The binder covered one face of a β-sheet in a YbjN domain-containing protein from Variovorax, along with the neighbouring loops and the end of an adjacent helix. It was a 65-residue minibinder made of two helices and a C-terminal loop.

Target sequence: MPSFLFFRKGGLDTDSEDFPGLVSVAAYLKQLSAQEHERKPTDADGFLRELDAVPWSELMAAWLVEQAGPLPALVLCTGDMKVQLGVSGIFHEQLHYYQCTFNREVKKGWFSKETQNLSFEIHAREDVAGLVRQFVQGSFDALADEARRIGQNFVA

Starting binder: MTKEELLEYLRAVKKFLKEAFKDPDDNSEETRRLKEEATKELRKLLRKKAQFYAENGGFLNRFLQ

The two are predicted to dock like this:
């Protein structure tokens, strides 16, 4: 299954002076904005390497200064964008976990579409890696079942 | 809960976090307790945010345009 990744900046203000010492965040965000394509082809290992490279603690600090908006996230998606797995590293003080979302469009029949939206928390990076592998394999029902089984604070 | 109510809650939690973490070198017991309380409130906020998006369609439309 061809898969793609992109980074969602969320509500971050890339021009803010409120983030002293956040040079790694500014450099990371500038690199993303200079790319012609927001989405890159990826496999599971590629996504996980990028997940480990994102400066999650600095991004969390920046997000906390700003007014609302979605969390910054690394998003794994299909080419048509109809299936997405979003992963946000919540690294702040004693919080060390991944806030995850899994979204897919499903048909209801009679020309209507419905979106399935799951939200859950994963503490073990190994468990995130398992969900990423299921996504790349196109095993979306299995991914949803596993997220319900292992996710904390699961919301459907 | 409405989007406006969630945003008000977010602003309150961010204000609490800013106050609790204003001096990163303050190691007093009172400051440590405030940091722990503010962090617990942050996790509660993140849960409410996740619930709100799940209940309201949850799709990240502004990043899909």

Nobody measured binding; every structure and outcome here was computed. Each candidate was compared with the parent sequence, meaning the best design up to that point.

The predicted interface after F63W was about as stable as before, and the swap was dropped. In the binder's loop, Phe63 had no settled partner, and tryptophan only grazed target Gly69 and Pro70. New hydrogen bonds elsewhere brought no evident benefit.

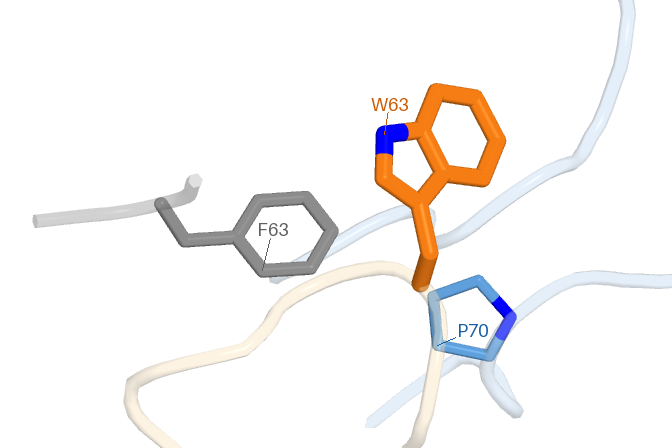
F63W near target Pro70, with the old binder overlaid on the new pose, the old side chain gray, the new orange and target residues blue. Throughout, dashed lines are the polar contacts of just the one model drawn; some don't hold up in repeat predictions, and the text doesn't count them.

Q51M/G58S/L64V was predicted to bind more weakly than the parent sequence. Binder Gln51, in helix 2, had rested against target Val155, while the two loop residues made little or no contact. The candidate could not be placed reliably, leaving the cause unclear.

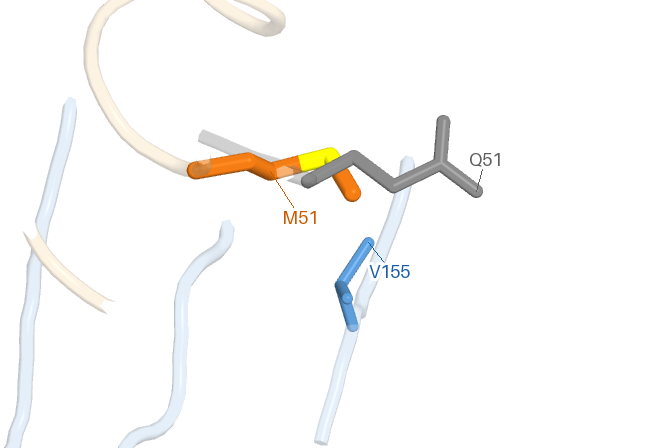
Q51M beside target Val155.

Modelling placed R62P level with the parent sequence, which was retained. Neither residue engaged the target consistently from this loop position, although binder Phe59 picked up target Thr101.

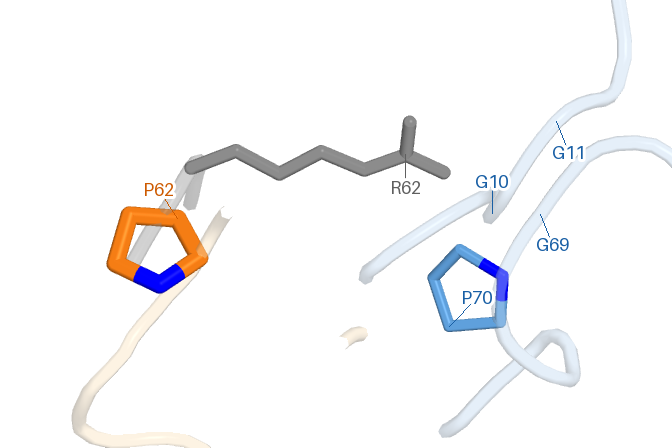
R62P with target Gly10, Gly11, Gly69 and Pro70.

With L17V/K18L/F59L, predicted affinity rose sharply, and this became the parent sequence. In binder helix 1, Val17 kept the contact with target Leu64, and Leu18 reached target Leu64 and Val65, where lysine had found no partner. Binder residue 59 lost target Asn103, and the pose moved. Leucine would suit that hydrophobic helix end, but this candidate could not separate the three swaps.

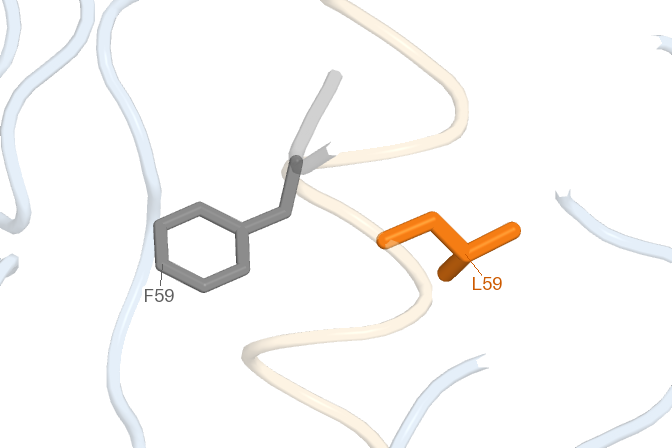
F59L, with the old binder overlaid on the new pose and no target residue near enough to draw.

The modelled interface after R43N was less stable. From helix 2, binder Arg43 had lain against target Tyr97, formed a salt bridge with Glu121 and hydrogen-bonded to His123 and Gln152. Asparagine, in a different pose, met only target Leu95, probably lacking the reach and charge for that network.

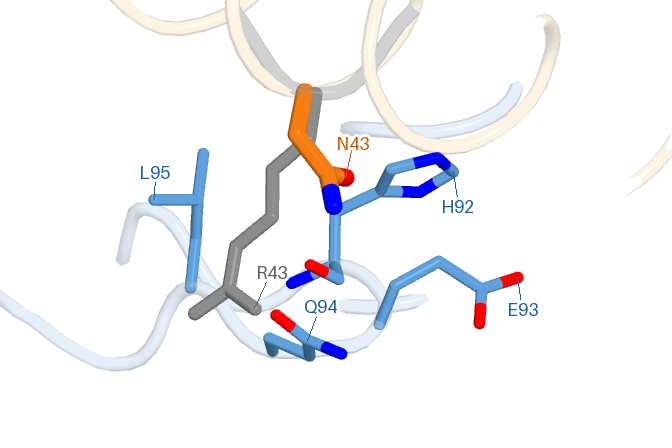
R43N, overlaid in the new pose, with target His92, Glu93, Gln94 and Leu95.

Set against the parent sequence, R47A was a far weaker predicted binder. Binder Arg47, a turn further along helix 2, had leaned on target Asn153; alanine held nothing, and the binder shifted. That contact alone hardly explained so large a loss.

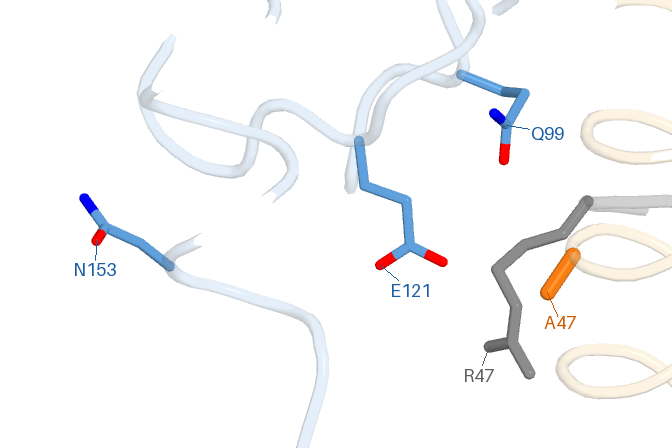
R47A with target Gln99, Glu121 and Asn153.

The calculation put the reversion L59F above the parent sequence, and it was carried forward. Where leucine had been idle, binder Phe59 settled against target Ala73, Gly86 and Thr101 in an adjusted pose, with backbone hydrogen bonds to target Arg8 and Gln84. The small sheet residues presumably left room for a flat ring. The earlier gain therefore seemed to belong to L17V, K18L or both.

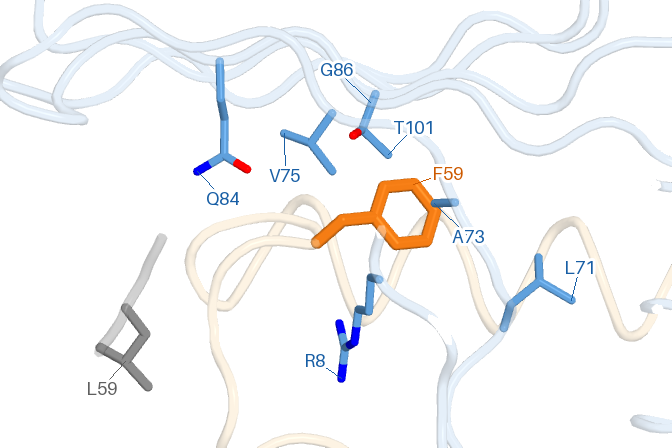
L59F, overlaid in the new pose, among target Arg8, Ala73, Gln84, Gly86 and Thr101.

With T39V, expected affinity held, and the parent sequence stayed. In helix 2, valine kept threonine's contact with target Leu95 and added Gln94. The two side chains have similar shapes, so the hydroxyl apparently mattered little.

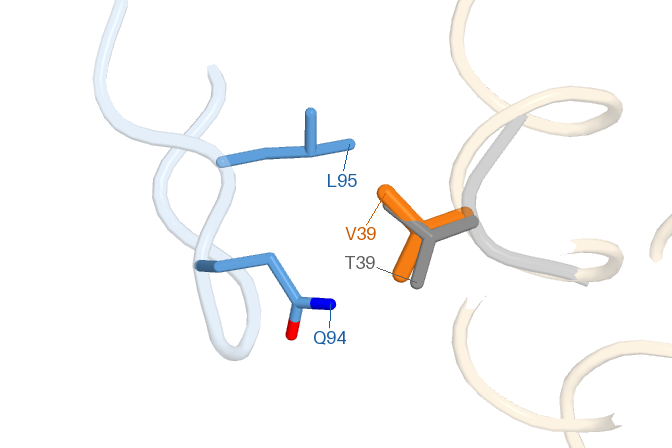
T39V beside target Gln94 and Leu95.

L18F left the predicted interface less stable. Binder Leu18 had spanned target Leu64 and Val65, whereas phenylalanine reached only Val65. The pose moved, and hydrogen bonds to target Leu71, Gln84 and Asn103 disappeared, suggesting that the bulkier ring fitted poorly at the helix end.

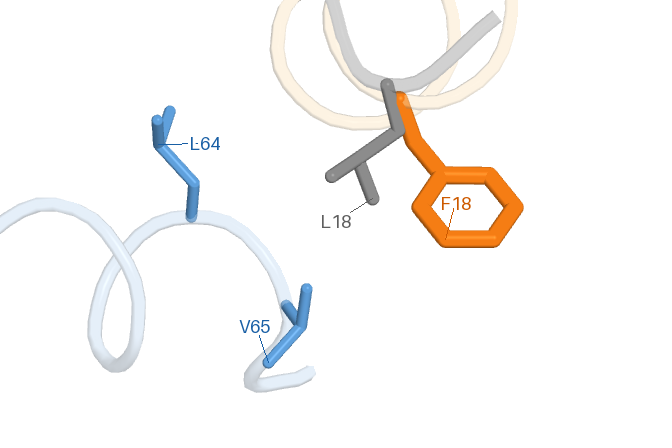
L18F beside target Leu64 and Val65.

The L46V candidate was a stronger predicted binder and became the parent sequence. In helix 2, leucine had touched target Met60, Trp63, Leu71 and Ile90; valine kept the last two and added Gln99. Binder Leu45 now met target Trp63, and binder Phe21 met target His92. The smaller side chain may have let its neighbours seat better.

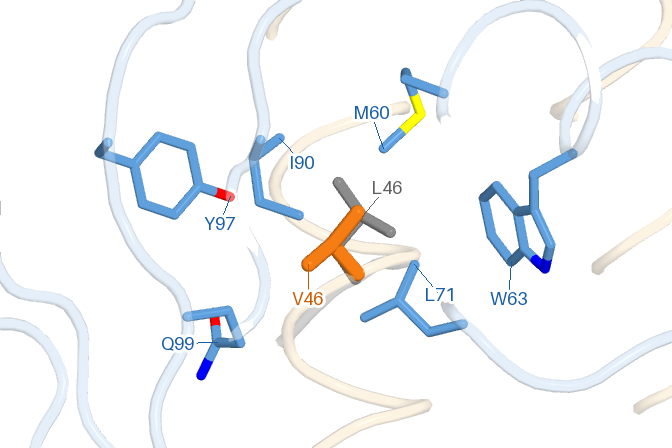
L46V among target Met60, Trp63, Leu71, Ile90, Tyr97 and Gln99.

Prediction ranked R62A alongside the parent sequence, and it was not kept. Binder Arg62 had only brushed target Arg8, so alanine had little to lose, much as with proline earlier.

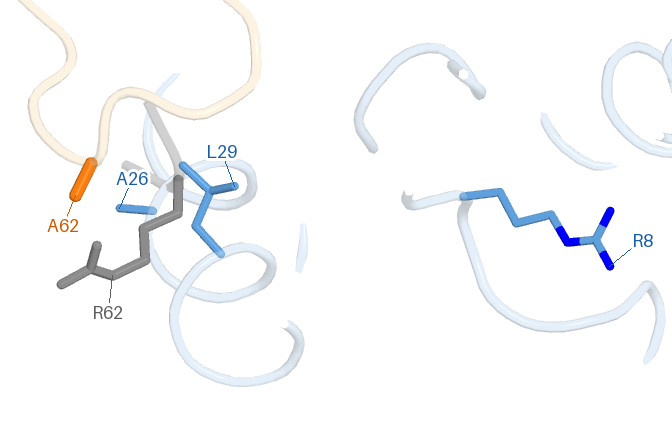
R62A with target Arg8, Ala26 and Leu29.

When R47L went in, computed affinity fell steeply. In this parent sequence, binder Arg47 formed a salt bridge with target Glu121 besides touching Asn153. Leucine did neither, the pose shifted, and binder Arg43 came away from target Leu95 and Tyr97. Taken with alanine, this suggested a need for a long, positively charged side chain.

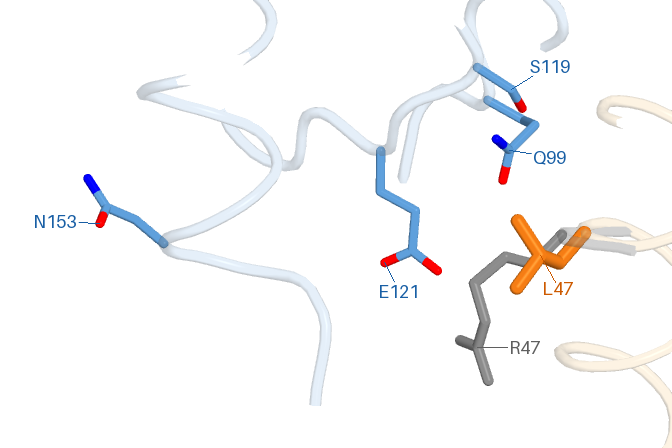
R47L with target Gln99, Ser119, Glu121 and Asn153.

After F59Q the modelled interface was less stable. Binder Phe59 had covered target Leu71, Ala73, Val75, Gly86 and Thr101, but glutamine merely skimmed target Thr115 in a shifted pose. The loop also lost backbone hydrogen bonds to target Arg8 and Gln84, as though the ring had been holding it against the sheet.

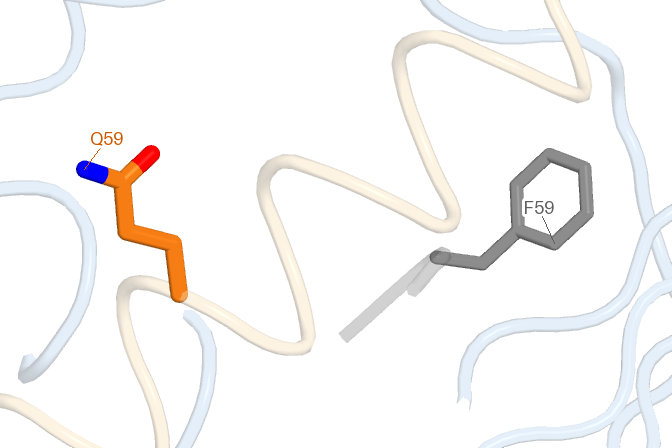
F59Q, overlaid in the new pose, with no target residue within drawing range.

K14R was predicted to bind less tightly than the parent sequence. From helix 1, binder Lys14 had hydrogen-bonded to the backbone of target Trp63 and Glu66. Arginine bonded to the backbone of target Leu64 and Val65 instead, and distant bonds to target Leu71 and Gln84 were lost. Exposed carbonyls at a helix end welcome positive charge, but lysine's geometry apparently fitted better.

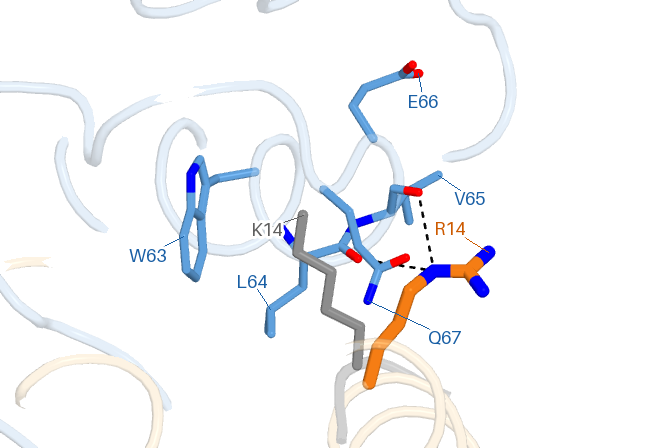
K14R with target Trp63 through Gln67.

Modelling placed L10R/L18G/F59L far below the parent sequence. Binder Arg10 turned a faint contact with target Gln67 into a hydrogen bond to its backbone, but binder Gly18 lost target Leu64 and Val65, and binder Leu59 left the sheet as the pose moved. Losing both hydrophobic anchors was a plausible cause, though the swaps were not separated.

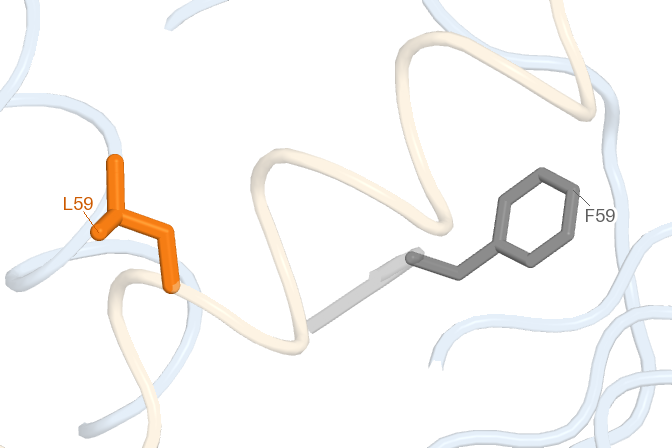
F59L from the triple swap, overlaid in the new pose, with no target residue close enough to show.

With L10S, predicted affinity rose, and the swap was kept. In helix 1, leucine had just grazed target Gln67, and serine just grazed target Trp63. Binder Leu7 gained a contact with target Ala68, perhaps helped by a smaller neighbour, but the contacts explained little of the improvement.

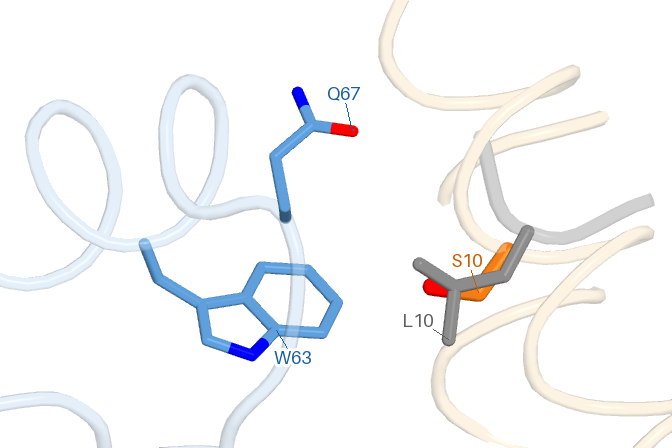
L10S near target Trp63 and Gln67.

The computed interface after V17R/L42P/E55H was much less stable. Binder residue 17 lost target Leu64, and binder residue 42 lost target His92 and Leu95. In the shifted pose, binder His55 engaged target Asn117, Ser119 and Val155, while binder Lys14 let go of target Trp63 and Leu64. Either a charge facing a hydrophobic patch or a proline within helix 2 could have done the damage.

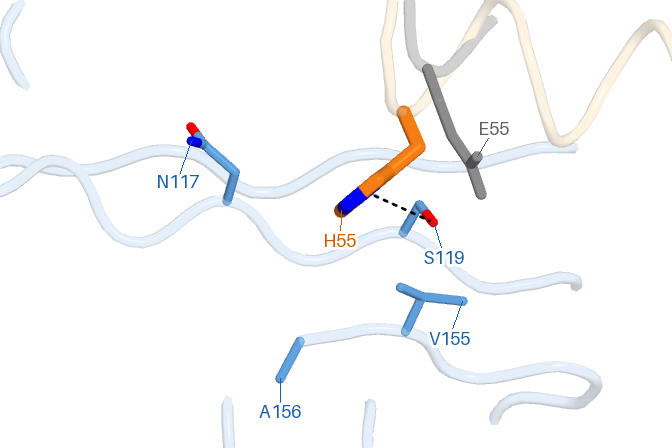
E55H, overlaid in the new pose, with target Asn117, Ser119, Val155 and Ala156.

Compared with the parent sequence, L45K was a far weaker predicted binder. Both side chains lay against target Trp63 from helix 2, though binder Tyr53 lost its hydrogen bond to the backbone of target Leu71. Partly burying a charge may have been costly; the contacts alone did not account for the size of the drop.

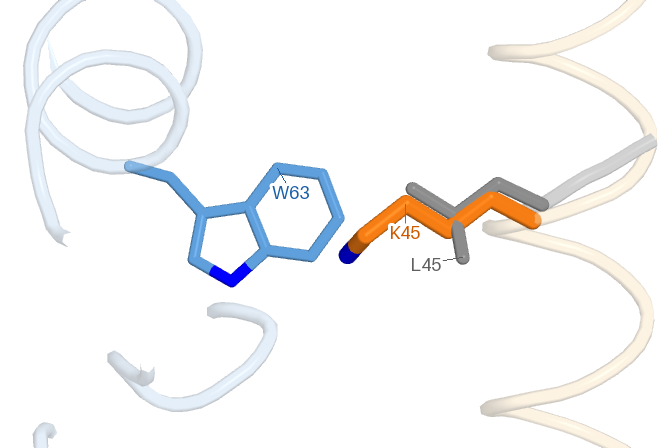
L45K beside target Trp63.

The best design overall carried L10S/L17V/K18L/L46V and ranked far above the start, with a confidently predicted interface.

Final binder: MTKEELLEYSRAVKKFVLEAFKDPDDNSEETRRLKEEATKELRKLVRKKAQFYAENGGFLNRFLQ

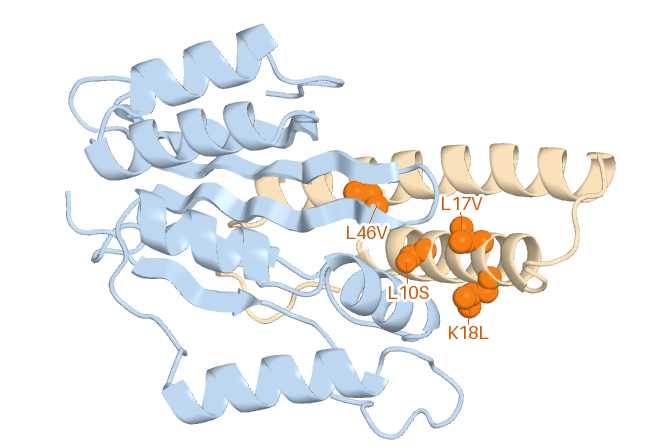
The final complex, with the target pale blue, the binder pale orange and side chains that differ from the start as orange spheres.

At the end of the target's helix, the predictions favored lysine at binder position 14 to bond with the backbone, and aliphatic residues at 17 and 18 to cover target Leu64 and Val65. Serine was preferred to leucine at binder position 10. Along binder helix 2, they favored arginines at 43 and 47 facing target Glu121, leucine at 45 against target Trp63, and a compact valine at 46 over target Leu71 and Ile90. In the binder's loop, they favored phenylalanine at 59 lying on the sheet, with the surrounding backbone bonded to target Arg8 and Gln84.

Binder positions 39, 62 and 63 were indifferent to the swaps tried. The changes to avoid, by these predictions, were shorter neutral residues in place of either interface arginine, arginine at 14, phenylalanine at 18, lysine at 45, and loss of the aromatic ring at 59.